# Mutating a minibinder against a type 1 glutamine amidotransferase

The target is a type 1 glutamine amidotransferase from Acidithiobacillaceae.

Target sequence: MATILVLQHHPDEGLGSLAPLLASLGYATDLRALERGDRVPSSLASYVALIVMGGPMSVHDEAEYPWLRAEKALIRSAAAEQFPILGHCLGAQLISVALGGSVERSPSGQELGWWPVRLSKAGHALWPELPAEFPLFHWHGEHCATLPPDAQVLAYNAATQVQAFALGDRILALQAHPEVTAAQVRRWVDSNSAGPAEEGRYLQTAAEMLADLDAKAARLAATAAALYRPWLAQIKRLG

Starting binder sequence: MSILEILQQKFPNSQEILAFVLRQRDRFEEFMDENPGENGPEIRKAFRKFFEELLLSVIELQIEEQEEQQ

Modelled complex:
Amino acid sequence: MATILVLQHHPDEGLGSLAPLLASLGYATDLRALERGDRVPSSLASYVALIVMGGPMSVHDEAEYPWLRAEKALIRSAAAEQFPILGHCLGAQLISVALGGSVERSPSGQELGWWPVRLSKAGHALWPELPAEFPLFHWHGEHCATLPPDAQVLAYNAATQVQAFALGDRILALQAHPEVTAAQVRRWVDSNSAGPAEEGRYLQTAAEMLADLDAKAARLAATAAALYRPWLAQIKRLG
Amino acid sequence: MSILEILQQKFPNSQEILAFVLRQRDRFEEFMDENPGENGPEIRKAFRKFFEELLLSVIELQIEEQEEQQ
Repeated sequence: MATILVLQHHPDEGLGSLAPLLASLGYATDLRALERGDRVPSSLASYVALIVMGGPMSVHDEAEYPWLRAEKALIRSAAAEQFPILGHCLGAQLISVALGGSVERSPSGQELGWWPVRLSKAGHALWPELPAEFPLFHWHGEHCATLPPDAQVLAYNAATQVQAFALGDRILALQAHPEVTAAQVRRWVDSNSAGPAEEGRYLQTAAEMLADLDAKAARLAATAAALYRPWLAQIKRLG
Repeated sequence: MSILEILQQKFPNSQEILAFVLRQRDRFEEFMDENPGENGPEIRKAFRKFFEELLLSVIELQIEEQEEQQ
């Protein structure tokens, strides 16, 4: 049984729609809830891929969350071995920082809600069946300001210049949240129901985020499956 | 000559163009916040669209520059 290591930073930021997709392909998952004290493994020898989820932390919060240091070290080790790595939101930022990029506050403020992303030329080549522009769900206030050497930008929008990037064929990083289900979106919006305290130009209201949620989440799940497919193909025996 | 082409003549790279455009957008938004008028919503909408289109063009240039250096 091929096992994928999953690093989680918040109980509401799990695999979402990626979980049933991985199960349908025969992968087991070893989920490490770092926010609850699970440890970052020191070796990837028992695993076929690494998935790093989102979370409320910043990549800069190593003093408060020392396990961020261990995550960055694991990512560096994985990259040096050409190990498949997939990152979401904070996870994408951790990949960038670990491998030589930088993360800063977003120049347009928080990006919250359903906003389109555009595919670059490299993004279109990787995902030729996706439209040139499509919505994803966003929930972030920091962004990859610079990327590691040789990274390819796959998607962008006016709010966030790097919405997705790749390093070679085996590292894929997604700033947005293609994985979220309707239930997750509802929980995220409800936990922030006192209103946004942050500034930004790309802030949807709770009502806007929840409008037609089941239909939006279903479309997102289909888009997410397409986004993950080339990366999943790079995992042993499936690649 | 497009606005992007003019900016390319005045700045050495796309990163400086991006910083400049973001600064101009922020200054415009501050001006509109301090100077609300009857046509304010229409004016704000038109300039937001202009800045978004310009920002997308600058970001596309930046991606092209990175691809050429690889």

All structures here, and all gains, losses and neutral results, are computed rather than measured.

## 1. L56E

The binder mutation L56E is predicted to impair binding. L56, in helix 3, rests against target Y156, N157 and A158. Glutamate loses the N157 contact and forms a salt bridge with target R118, while binder E60 loses its own bridge to that arginine. The variant thus appears to give up nonpolar packing merely to exchange one ion pair for another. The starting design remains the parent.

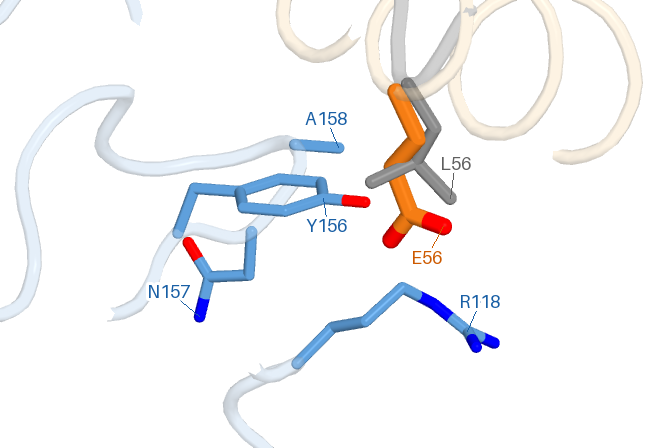
L56E is shown with the old side chain in gray, the new one in orange, and target R118, Y156, N157 and A158 in blue. Each close-up shows one of several predicted models, with close polar atoms joined by dashes; the text follows the consensus of the predictions, so the two can differ.

## 2. E52D and L56Y

With E52D and L56Y together in helix 3, predicted affinity rises. Tyrosine keeps the leucine's contacts and extends its broad ring to target R118. The shorter acid at position 52 still touches target A158 and hydrogen-bonds to Y202, and it adds a salt bridge with target R201. That arginine loses its bridge to binder D26 and now lies against the like-charged binder R48. Either mutation could account for the gain, and both pass into the new parent.

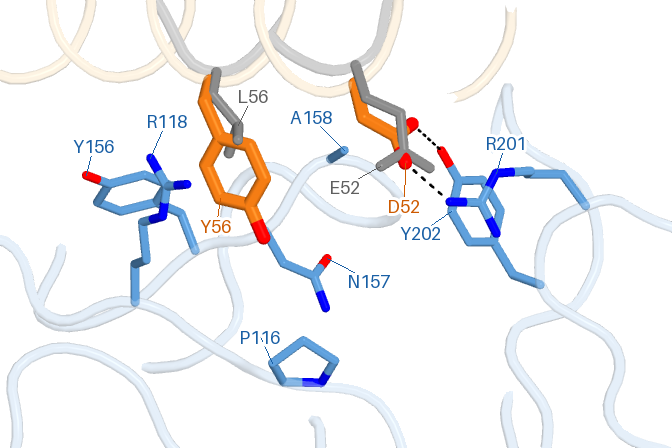
E52D and L56Y are shown with target residues including R118, Y156, A158, R201 and Y202.

## 3. K10Q

K10Q leaves predicted affinity essentially unchanged. Neither lysine nor glutamine makes a lasting contact with the target from this helix 1 position, so the charge probably matters little to the interface. The parent keeps K10.

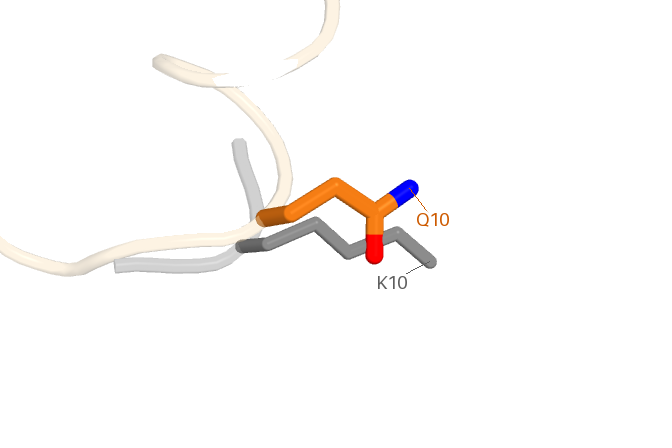
K10Q is shown with no target residue near enough to draw.

## 4. I63F

The I63F variant is less likely to bind, by the model. Both side chains reach from helix 3 to target S120, V153 and Y156, but with phenylalanine, binder Q70 loses its hydrogen bond to the backbone of target A151. The bulkier ring may displace the end of the binder without finding new partners. I63 is retained.

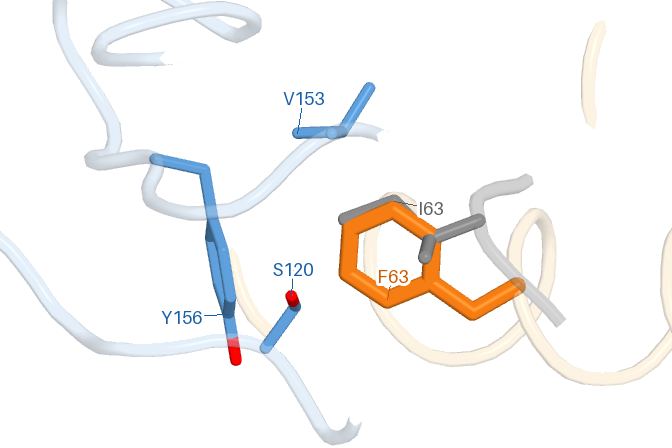
I63F is shown beside target S120, V153 and Y156.

## 5. D52M and Y56L

Combining D52M with Y56L is expected to reduce affinity sharply. Methionine only grazes target A158 and Y202, lacking the aspartate's salt bridge to R201 and hydrogen bond to Y202. Leucine gives up the tyrosine's contact with target R118. Since leucine simply restores the starting residue, the missing acid is a plausible contributor, although the effects are not separated. Neither mutation is kept.

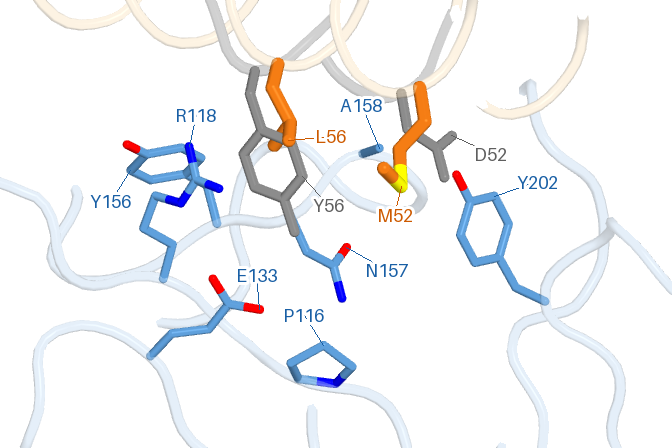
D52M and Y56L appear with target residues including R118, Y156, A158 and Y202.

## 6. R25K

Predicted affinity falls steeply with R25K. From helix 2, R25 lies against target S108 and hydrogen-bonds to both S108 and Y202. Lysine keeps the Y202 bond but leaves S108 and settles beside the positively charged target R201, while binder L18 gains contact with target Q161. Charge alone seems insufficient: arginine's branched guanidinium group can span partners that a single amino group cannot. R25 stays.

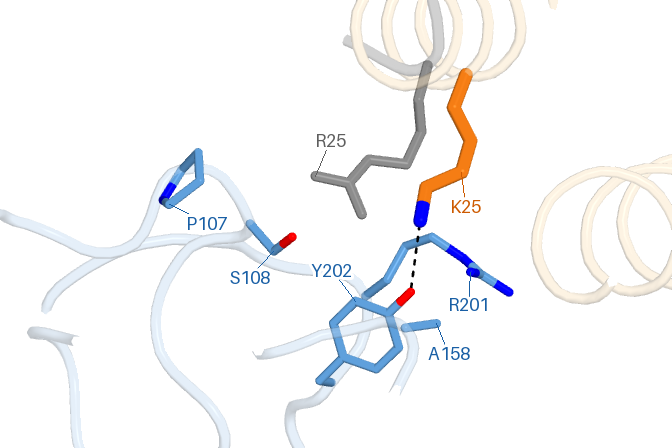
R25K is shown among target P107, S108, A158, R201 and Y202.

## 7. Y56S

Y56S is predicted to impair binding severely. The parent's tyrosine covers target R118, Y156, N157 and A158. The serine variant cannot be placed reliably on the target, so its contacts are unknown, but so small a side chain probably leaves this surface uncovered. The parent is unchanged.

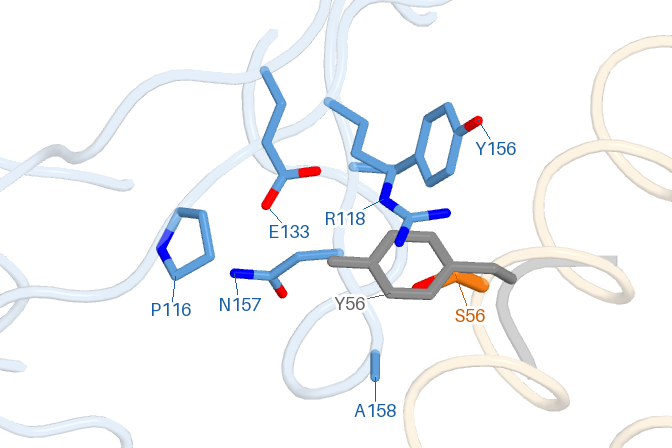
Y56S is shown with target residues including R118, Y156, N157 and A158.

## 8. E60L and Q66D

The variant carrying E60L and Q66D is far less likely to bind, by the model. In the parent's helix 3, E60 forms a salt bridge with target R118 and both touches and hydrogen-bonds to target Y156, whereas Q66 only brushes target V153. No dependable arrangement emerges for the new complex. Leucine cannot supply the glutamate's polar bonds, making E60L the likelier cause, though Q66D may contribute. Both are discarded.

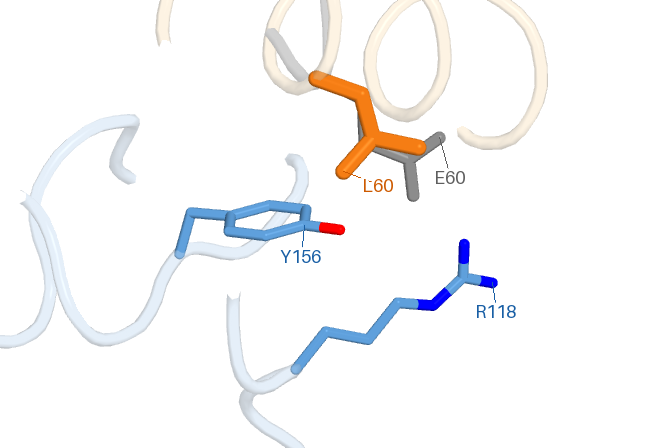
E60L is shown near target R118 and Y156, with the variant superimposed on the parent's pose.

## 9. R25E

R25E is expected to reduce affinity greatly. Glutamate forms a salt bridge with target R201 but forfeits the arginine's hydrogen bonds to target S108 and Y202. Lysine and glutamate both lose S108, which suggests that arginine's reach and bonding geometry matter more here than complementing a nearby charge. The parent keeps R25.

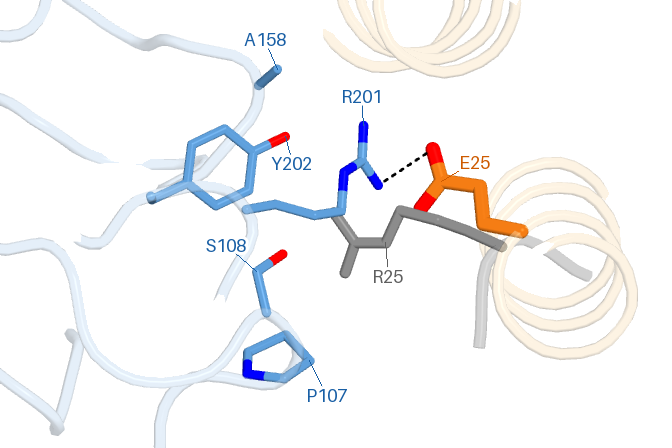
R25E appears with target P107, S108, A158, R201 and Y202.

## 10. Y56H

With Y56H, predicted affinity falls. Histidine touches the same residues as tyrosine and adds hydrogen bonds to target R118 and the backbone of A158. Binder E29 also meets target R201, but the salt bridges from binder D52 to R201 and from binder E60 to R118 disappear. The smaller, more polar ring seems only a partial substitute, with new bonds that do not repay the disturbance to its neighbors. Y56 is retained.

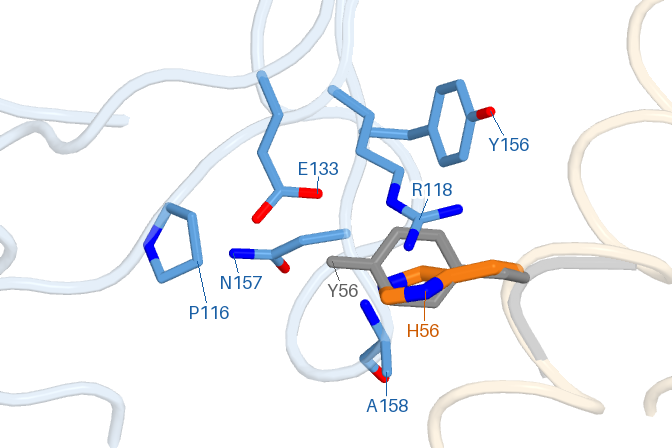
Y56H is shown with target residues including R118, Y156, N157 and A158.

## 11. Q62K

Q62K is predicted to improve binding. Glutamine at this helix 3 position scarcely reaches target Q161, whereas lysine donates a hydrogen bond to it. The longer, flexible side chain probably turns a marginal contact into a useful one. This variant becomes the parent, carrying D52, Y56 and K62.

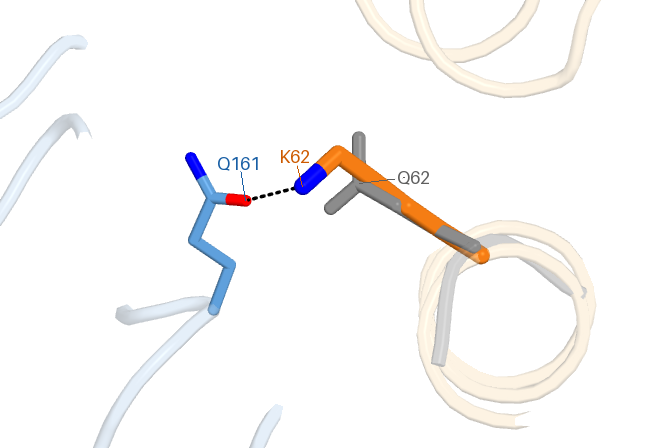
Q62K is shown next to target Q161.

## 12. L22R and E67R

Together, L22R and E67R are expected to reduce affinity. In helix 2, R22 preserves the leucine's contact with target P107 and adds a hydrogen bond to target Q161. In helix 3, R67 loses the glutamate's faint contact with target K121 and A122. Elsewhere, binder R25 leaves target R201, which it touches in the current parent, and binder D52 no longer rests against target Y202. This looser packing may outweigh the new bond, but neither mutation can be blamed alone. Both are dropped.

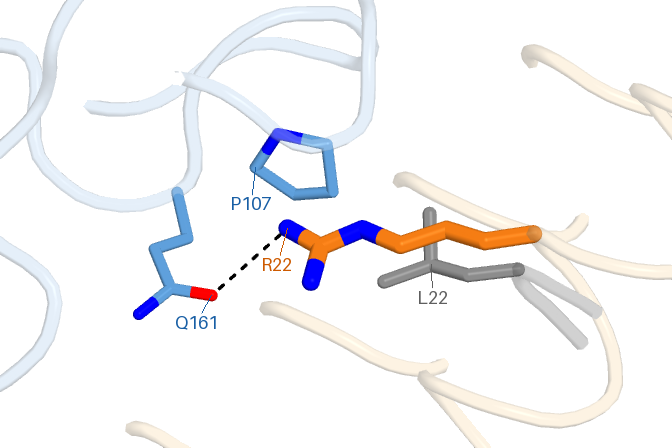
L22R is shown with target P107 and Q161.

## 13. Y56E

Y56E makes the design much less likely to bind, by the model. Glutamate forms a salt bridge with target R118 and a hydrogen bond to the backbone of A158, but it loses the tyrosine's packing against target Y156 and R118 and approaches the negatively charged target E133. As in variant 1, an ion pair appears to be poor compensation for a large, mostly nonpolar surface. Y56 stays.

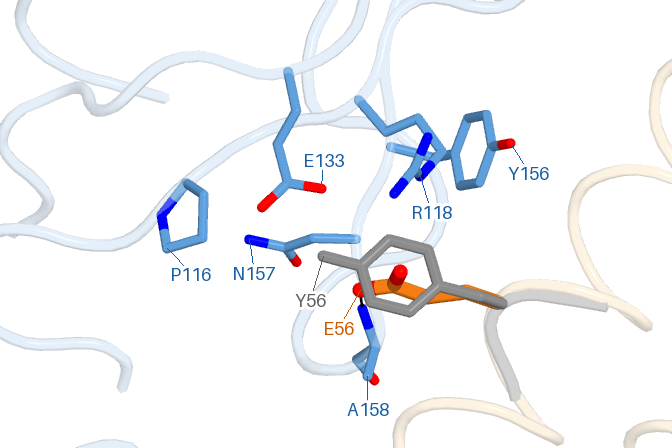
Y56E appears with target residues including R118, E133, Y156 and A158.

## 14. P41K

Predicted affinity holds about steady with P41K. The helix 3 proline has no persistent partner on the target, and lysine makes only a glancing approach to target E199. Opposite charges so loosely associated probably contribute little in water. The mutation is not carried forward.

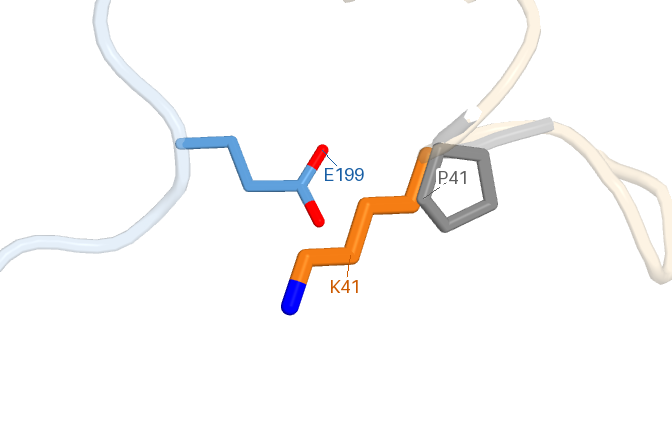
P41K is shown near target E199.

## 15. L22W

L22W is expected to enhance affinity. Leucine and tryptophan both lie against target P107, so no new partner explains the gain. Aromatic rings often stack favorably on proline, and the broad indole may cover it more fully. W22 joins the parent.

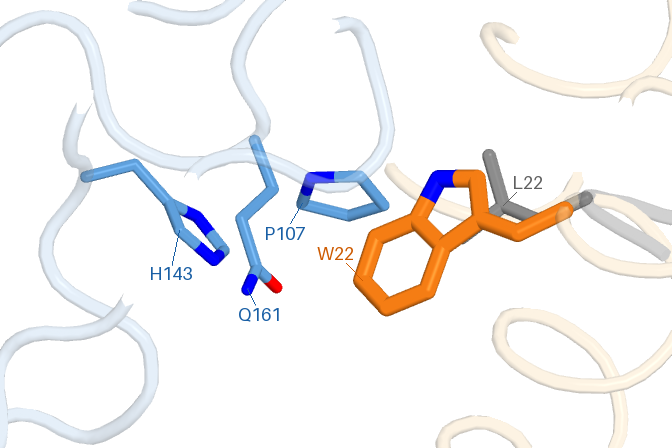
L22W is shown with target P107, H143 and Q161.

## 16. I63P

I63P causes a large fall in predicted affinity. Isoleucine sits against target S120, V153 and Y156, while the proline variant yields no trustworthy binding geometry. Proline lacks the backbone amide hydrogen needed for regular helical bonding, so it probably distorts helix 3 as well as removing packing surface. The parent keeps I63.

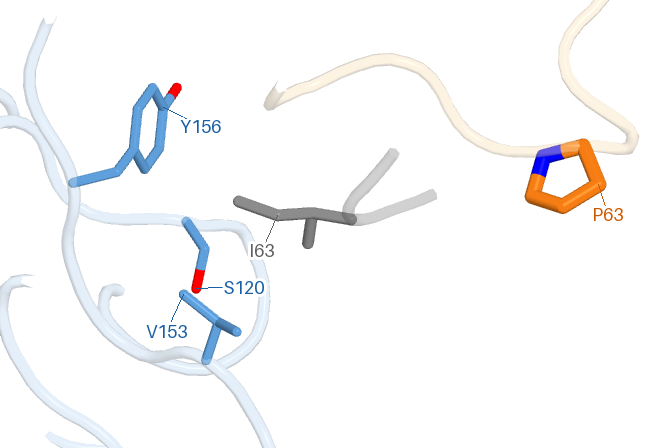
I63P is shown near target S120, V153 and Y156, with the variant overlaid on the parent's pose.

## 17. L55R

L55R is predicted to impair binding substantially. In helix 3, arginine exchanges the leucine's packing against target A158 for a hydrogen bond to that residue's backbone. Binder W22 gains contact with target S108 and R201, and binder L18 with target Q161. However, binder R25 loses its hold on target S108 and its hydrogen bond to the backbone of P107. Accommodating a long, charged side chain appears to disrupt this anchor on the neighboring helix. L55 is retained.

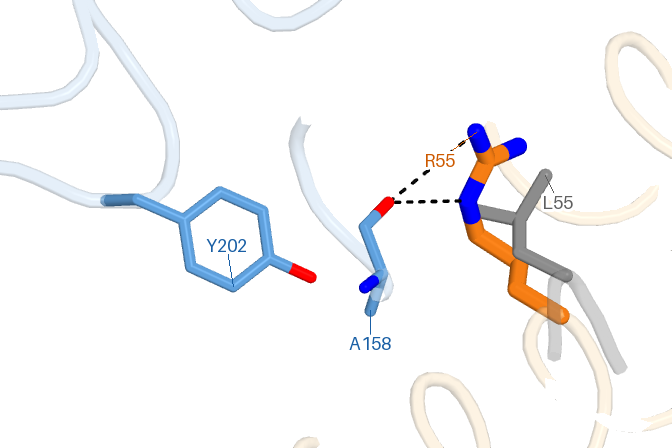
L55R is shown beside target A158 and Y202.

## The final design and what the target favors

The best design is variant 15, which carries L22W, E52D, L56Y and Q62K. By the model, it is far more likely to bind than the starting design, and its interface is predicted with confidence.

Final binder sequence: MSILEILQQKFPNSQEILAFVWRQRDRFEEFMDENPGENGPEIRKAFRKFFDELLYSVIELKIEEQEEQQ

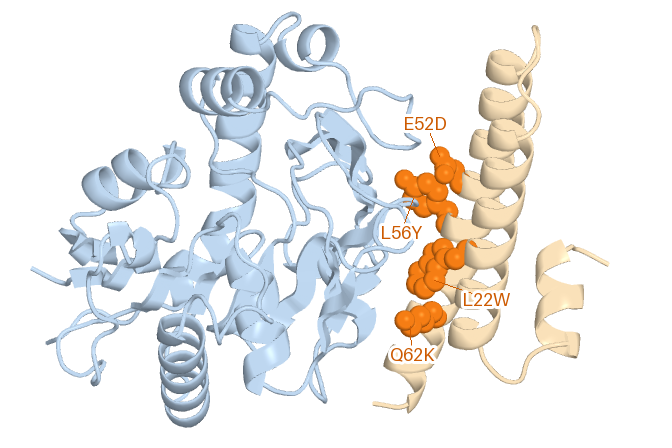
The final complex is shown with the target in pale blue, the binder in pale orange, and side chains that differ from the start as orange spheres.

The predictions favor a largely nonpolar face on helix 3, with binder L55, Y56, I59 and I63 covering the target surface around V153, Y156 and A158. Position 56 does best with a large aromatic residue, as tyrosine outperforms histidine, serine and glutamate. Position 63 suits isoleucine better than phenylalanine or proline, and position 55 suits leucine better than arginine.

Around this face, the predictions favor specific polar partners: binder E60 for target R118 and Y156, an acid at position 52 near target R201 and Y202, and K62 for target Q161. At the binder's end, Q70 bonds to the backbone of target A151. On helix 2, they favor tryptophan at position 22 against target P107, and arginine at position 25 to hydrogen-bond with target S108, Y202 and the P107 backbone.

The changes to avoid are those that put charge into the packing face, interrupt helix 3, or detach binder R25 from target S108. In these predictions, a new salt bridge or hydrogen bond seldom helps when it displaces established contacts.